# Designing a minibinder against an AraC effector-binding domain

The target is an AraC effector-binding domain-containing protein from Cytophagales.

Target sequence: MTTQTTALMIAPESLSVATTVPFMALTFSTRATLLTLNQHNHVPGELYTEAEQLGLTPTGPIQYIYAGVSGDETNEFGLEIVLPVAHTQAKPFGFSLKTFAPFRCVSYEYTGPWDELPAVYDALFPAFYQAGHKYNGHIREVYTATDFDNPNNHVTEIQVGLV

Starting binder: SPRRELRKLIRKLRSAVERVKETNGKDVNPQAVYLLYYLILRAIRENGITDEEYRELRRIRRLARKIKSEEFREIFEKFFDRVDELYERQRQ

The two are predicted to dock like this:
Amino acid sequence: MTTQTTALMIAPESLSVATTVPFMALTFSTRATLLTLNQHNHVPGELYTEAEQLGLTPTGPIQYIYAGVSGDETNEFGLEIVLPVAHTQAKPFGFSLKTFAPFRCVSYEYTGPWDELPAVYDALFPAFYQAGHKYNGHIREVYTATDFDNPNNHVTEIQVGLV
Amino acid sequence: SPRRELRKLIRKLRSAVERVKETNGKDVNPQAVYLLYYLILRAIRENGITDEEYRELRRIRRLARKIKSEEFREIFEKFFDRVDELYERQRQ
């Protein structure tokens, strides 16, 4: 079976502005580049492990939160990898608990394999700018659904921050 | 039921391990594997685990040890170490 790649076109007028709901999350914070991002692939598992050990209840999927990210693969940015959890007074031991504020953004839902995400961004950003929006340097990726048996069924919500 | 839900999760874990073995981890997201781990570990903590269920997890562990990807082997080993801890705690 061969994987097919189709050029993605996004109409600027189809983009809509949203504001996210605030949440509390178990959080890992670091500095990264697009070239070093995969060095943190172990972090989501450690977040879930700590949450289980503390009796925390996940309330949403893992998010990668980027501060200052651009298309330049050597540009350093702030990276937070977060697991939303129900309100708690538990004291984390490996990570931090933080509250994340509402985020004004353009939200785009991508269904498909994660290795095609660069192509999704290549289509999304021209449409974003053509719609008259200004990018504020912040992106959130929300890994809404995962399908081990069929990667074409992954759902990733991309939230591009607005000035 | 708690038993049926745990057994369903264990079957999903077996499928995930087999997929990682077949694809050498290419099309498998570790985050989804971690969610399965959380759900299984919580189910064991809340409802216990039978000897039959534990033996199935041990069989899955043997499959996971054959995975070529070091990243996925480490992920699965950490999970199964936690399963062993909970099982031993239950027996005391």

All structures and binding effects described here are computed by a model rather than measured.

## Helix 2 and its neighbours

Trial 1 makes two binder mutations, A32V in helix 2 and R82S in helix 4, which together are predicted to diminish binding. One adds bulk and the other removes a positive charge. Neither design is placed reliably on the target, so contacts cannot explain the result. The starting design remains the current lead.

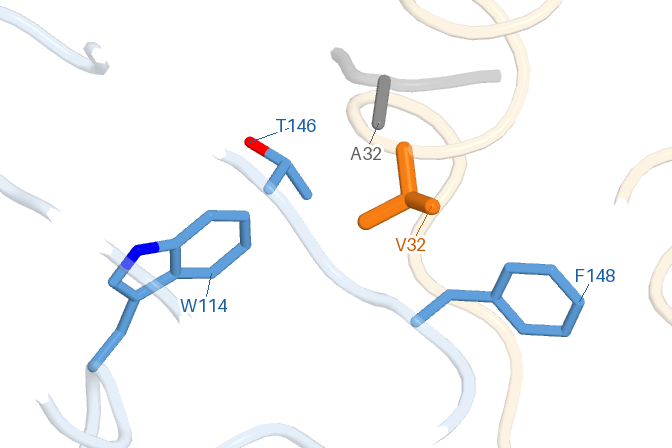
A32V near target W114, T146 and F148, with the old side chain in gray, the new one in orange and target residues in blue. Here and below, any dashes link polar atoms that lie close in one sampled model; the text follows the consensus of the predictions, so the two can differ.

Trial 2 pairs R19M in helix 1 with Y38N in helix 2, and scores below the current lead. The binder gives up a charge and an aromatic ring, but its placement is still too uncertain to say which loss matters.

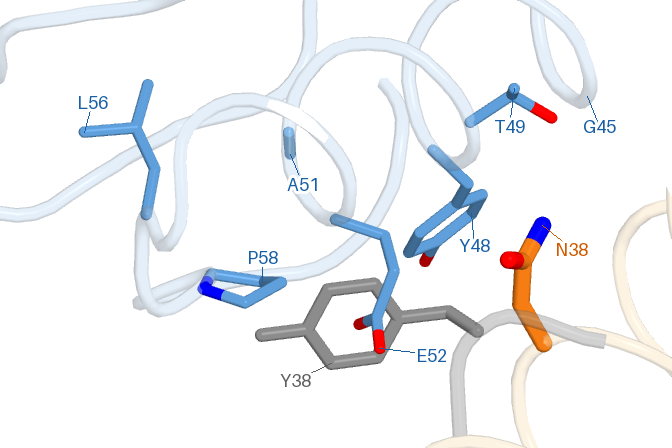
Y38N with target Y48, E52 and P58.

Trial 3 tests Y38W alone, and predicted binding is weaker. The larger ring does not settle the binder into a definite position, and the tyrosine stays.

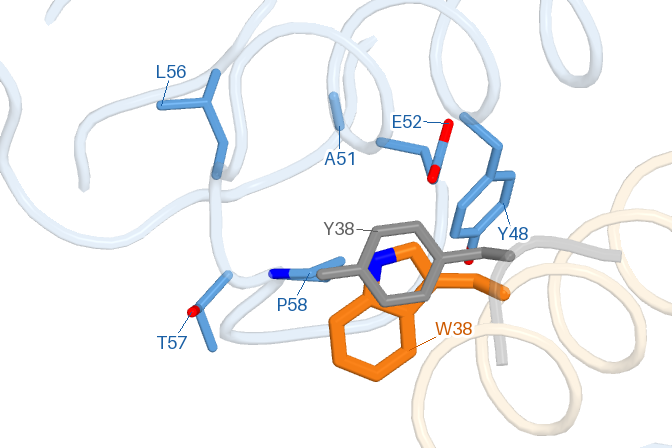
Y38W with target Y48, L56 and P58.

Trial 4 introduces Y34A and L35E in helix 2, a pair predicted to boost binding greatly. The binder now has a well-defined position, with its A34 against target P44 and Y48 and its E35 against that same tyrosine. Removing the bulky ring at position 34 may let the helix approach the target, although the effect of L35E cannot be separated out. Both mutations enter the current lead.

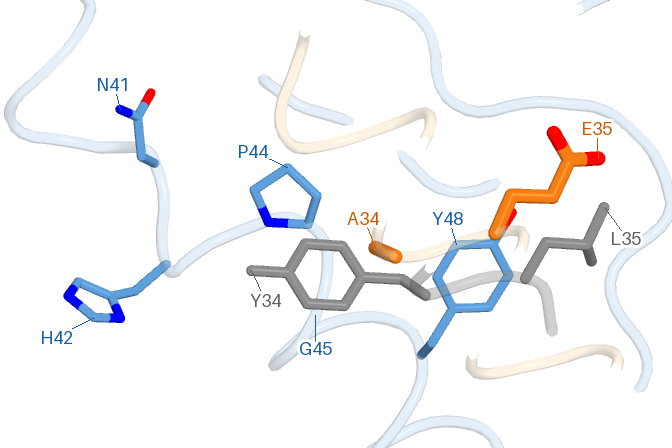
Y34A and L35E with target P44, G45 and Y48.

Trial 5, E35A with Y38F, scores far below the current lead. Both positions still touch target Y48, and position 38 still meets target P58, while binder E71 loses contact with target H42. The missing carboxylate or hydroxyl may matter, but the nearly unchanged contacts do not explain so large a drop.

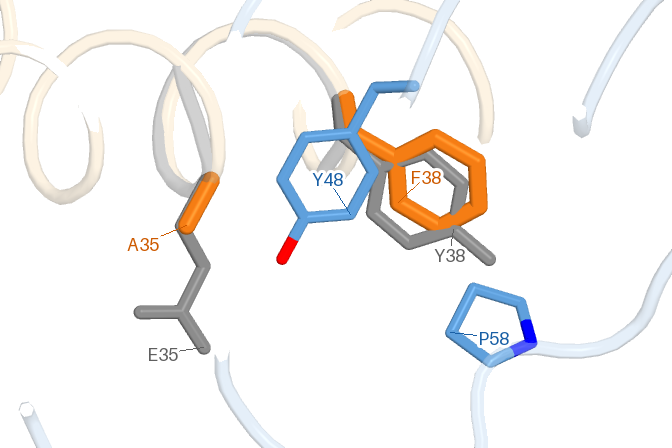
E35A and Y38F with target Y48 and P58.

## Helix 1 and the loop into helix 2

Trial 6 combines D27N in the loop with Y37R in helix 2, and is predicted to be strongly deleterious. Binder D27 lies near target D115, another negative charge, and asparagine touches that residue without the repulsion. Position 37 goes from no consistent contact to grazing target G45. Meanwhile, in helix 4, binder E71 loses target H42, and binder I75 loses target N41 and H42. These losses may outweigh any electrostatic relief, though either mutation could be responsible.

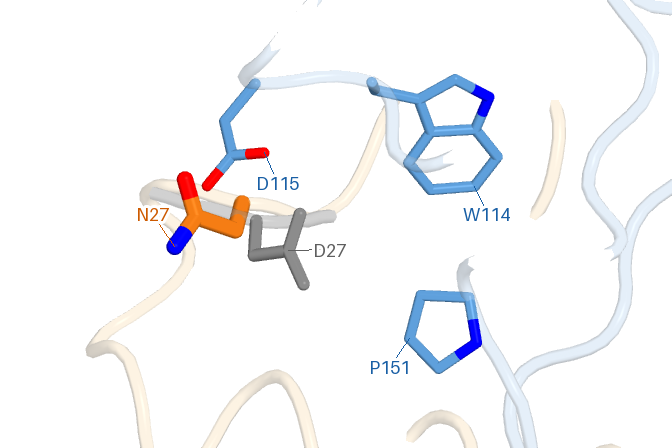
D27N with target W114, D115 and P151.

Trial 7 makes S15R in helix 1 and D27I in the loop, and predicted binding is much weaker. Binder S15 rests on target F148 and hydrogen-bonds to target D149, whereas arginine only brushes D149. The isoleucine makes a glancing contact with target P151.

Elsewhere, helix 2 gains contacts with target E52 and L56, while binder R19, Q31 and E71 lose target P151, I62 and H42, respectively. One reading is that arginine does not fit the serine's space and displaces the binder, though D27I may contribute.

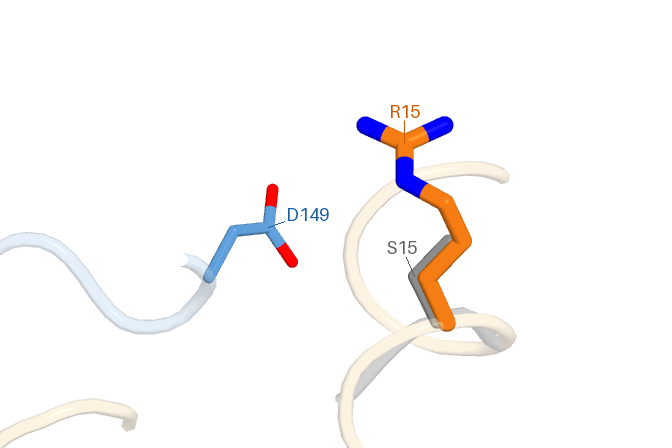
S15R with target D149, the old binder superimposed on the new pose.

Trial 8 changes one loop residue, N29K, and is predicted to be beneficial. The asparagine touches target W114, while lysine reaches both W114 and Y143. Its long hydrocarbon stem and positive tip both suit aromatic rings, which plausibly explains the gain. Binder D27 also acquires a hydrogen bond to the backbone of target D115. N29K is carried forward.

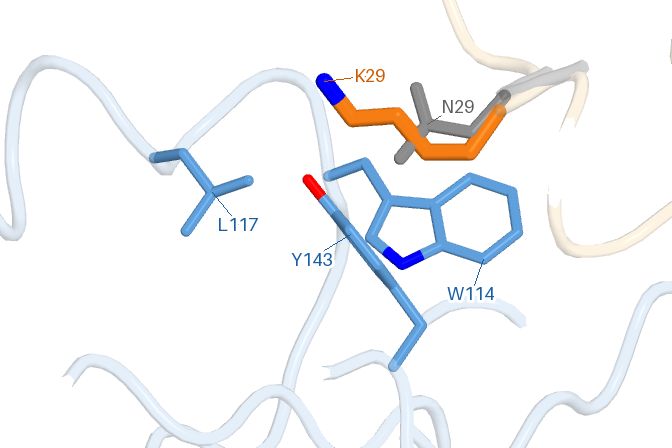
N29K with target W114, L117 and Y143.

Trial 9 places A16E in helix 1 and is predicted to diminish binding sharply. Both side chains contact target F148, but glutamate brings bulk and negative charge to a nonpolar ring, probably a poor match. Binder S15 loses target F148 and binder I75 loses target N41, and a new contact between binder Y38 and target E52 does not appear to compensate.

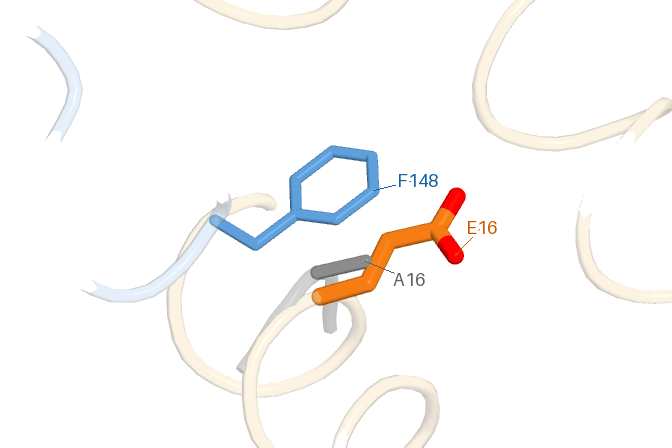
A16E with target F148.

Trial 10, P30A at the start of helix 2, is predicted to be neutral. Alanine lies against target N41 as proline does, suggesting that this contact does not need the ring. The current lead keeps its proline.

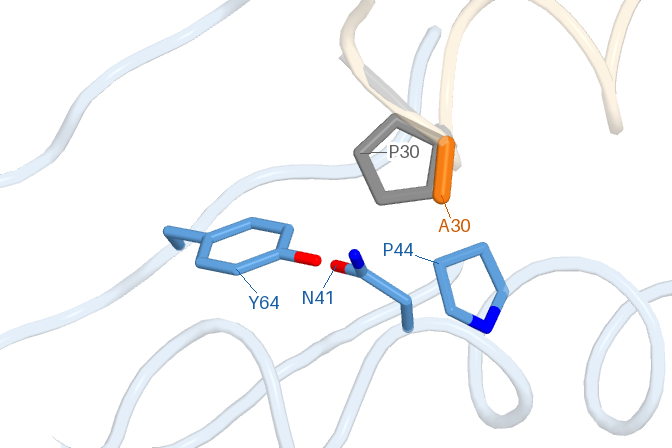
P30A with target N41, P44 and Y64.

Trial 11 puts V28W in the loop and scores below the current lead. Valine skims target W114 and F148, and tryptophan, despite its size, only skims target N41 and W114. Binder P30 gains target P44, but binder D27 loses both its packing and its hydrogen bond with target D115. The large ring may disturb the loop while burying little surface of its own.

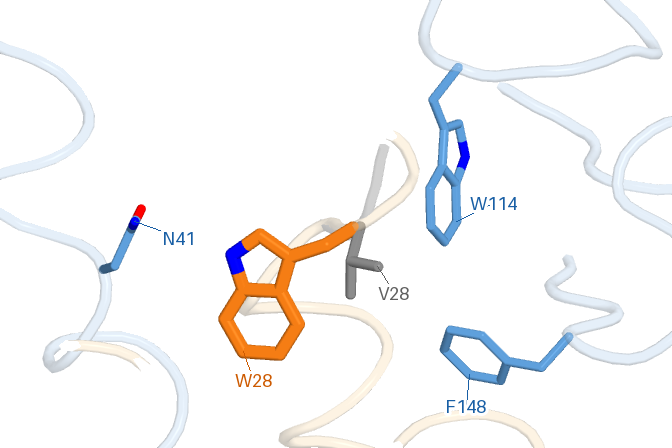
V28W with target N41, W114 and F148.

## Along helix 2 and across to helix 4

Trial 12 applies E35W and R45Y to helix 2, and the pair is predicted to be deleterious. Tryptophan touches target Y48 just as glutamate does. Binder R45 forms a salt bridge with target E52, whereas the tyrosine finds no lasting partner, and binder E71 loses its hydrogen bond to target N41. The broken charge pair is a plausible cause, though it is not tested alone.

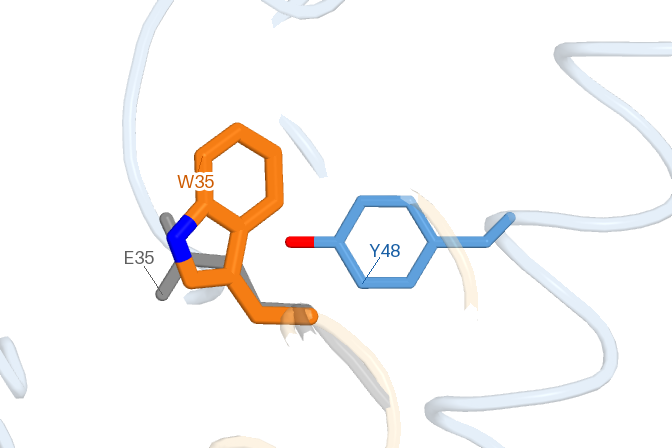
E35W with target Y48.

Trial 13 joins R19L in helix 1 with Q31V in helix 2, giving much weaker predicted binding. Binder Q31 sits among target P44, I62, Y64 and Y143 and hydrogen-bonds to Y64. Valine loses Y64 but keeps the others. Leucine at position 19 retains target P151 and adds target F148, which binder A32 and L36 now also touch. However, binder D27 and I75 lose their packing against target D115 and N41, respectively. Extra hydrophobic contact thus need not improve the prediction, and the cost cannot be assigned to one mutation.

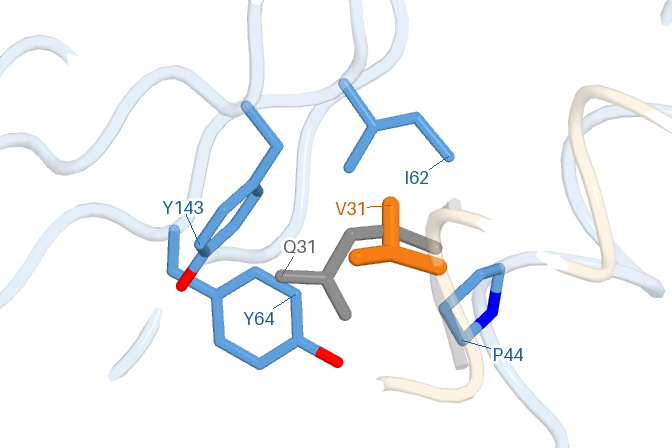
Q31V with target P44, I62, Y64 and Y143.

Trial 14 makes Q31A and R42K in helix 2, and scores above the current lead. Alanine keeps target P44, I62 and Y143 while giving up Y64, so the lost hydrogen bond alone is unlikely to explain trial 13. Neither residue at binder position 42 makes a consistent target contact. Binder P30 gains target P44, and binder K78 forms a salt bridge with target E46.

Alanine is smaller than valine and favors helices more, so it may seat the helix better, although an indirect effect of R42K is possible. Both mutations are kept.

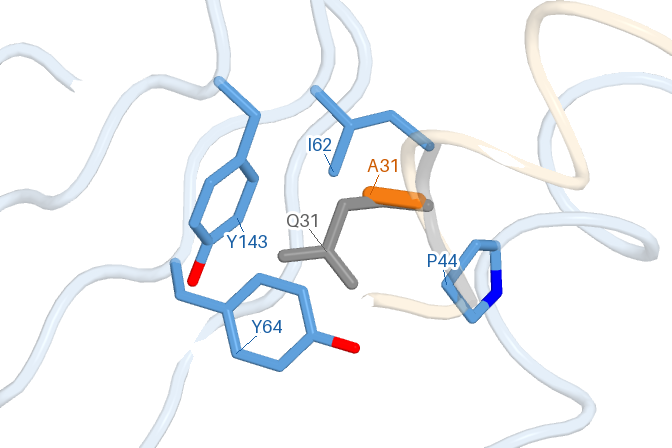
Q31A with target P44, I62, Y64 and Y143.

Trial 15, K29R in the loop with A34V in helix 2, is predicted to diminish binding greatly. Arginine keeps target W114 and Y143 and adds a hydrogen bond to the latter. Valine keeps target P44 and Y48 and adds G45. Yet binder E35 loses target Y48, binder I75 loses target H42, and the salt bridge from binder K78 breaks. The branched valine may wedge the helix away, which would agree with trial 4, but neither trial isolates position 34.

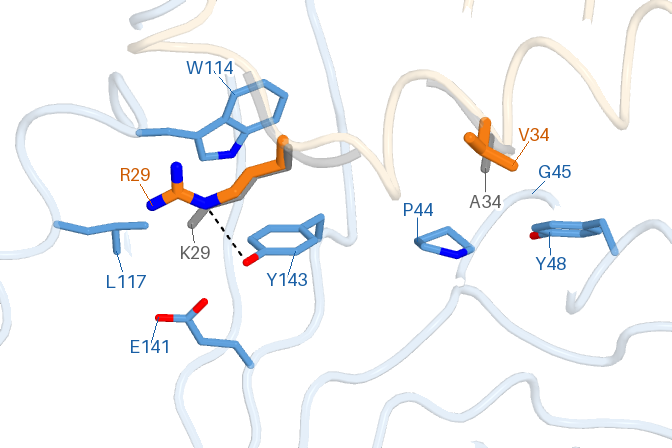
K29R and A34V with target P44, G45, Y48, W114 and Y143.

Trial 16 tests E71S in helix 4, and predicted binding is essentially unchanged. Serine hydrogen-bonds to target N41 as glutamate does, suggesting that this contact needs neither the charge nor the length. The current lead retains E71.

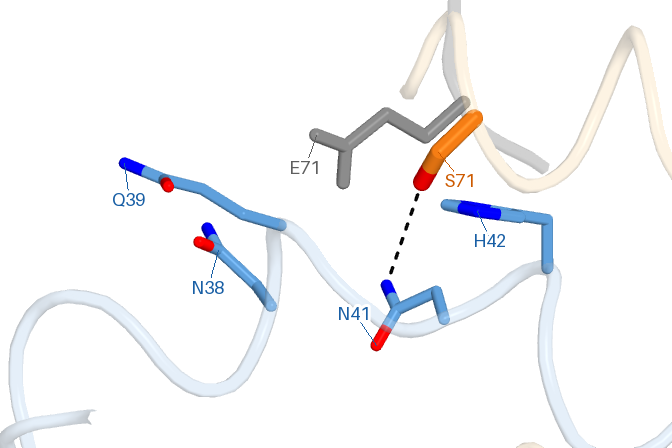
E71S with target N38, N41 and H42.

## The whole interface

The best design comes from trial 14. It carries N29K, Q31A, Y34A, L35E and R42K, scores far above the start and has a confidently predicted interface.

Final binder: SPRRELRKLIRKLRSAVERVKETNGKDVKPAAVAELYYLILKAIRENGITDEEYRELRRIRRLARKIKSEEFREIFEKFFDRVDELYERQRQ

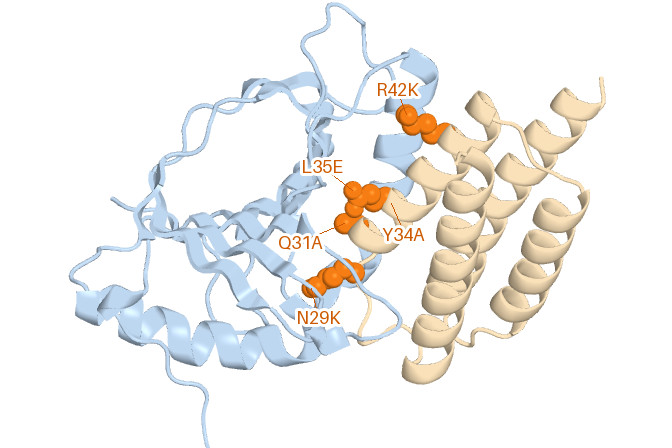
The final complex, with the target in pale blue, the binder in pale orange and side chains that differ from the start as orange spheres.

At the centre of the interface, the predictions favor small side chains on helix 2: binder A31 against target P44, I62 and Y143, and binder A34 against target P44 and Y48. Beside them, binder E35 and Y38 cover target Y48, and no design that replaces either improves the prediction. In the loop, the best-supported choice is lysine at position 29, long enough to span target W114 and Y143. On helix 1, the small binder residues S15 and A16 suit target F148.

Around this centre, the predictions favor complementary charges, with binder R45 and R82 pairing with target E52 and binder K78 with target E46. Binder I75 adds nonpolar contact with target N41 and H42. Position 30 accepts proline or alanine, and position 71 accepts glutamate or serine.

The predictions argue against glutamate at binder position 16 and tryptophan at 28. Less certainly, because the mutations come in pairs, they also disfavor a long side chain at 15, branching at 31 or 34, and loss of the positive charge at 45. Overall, they favor a close fit that keeps helix 1, the loop, helix 2 and helix 4 engaged together.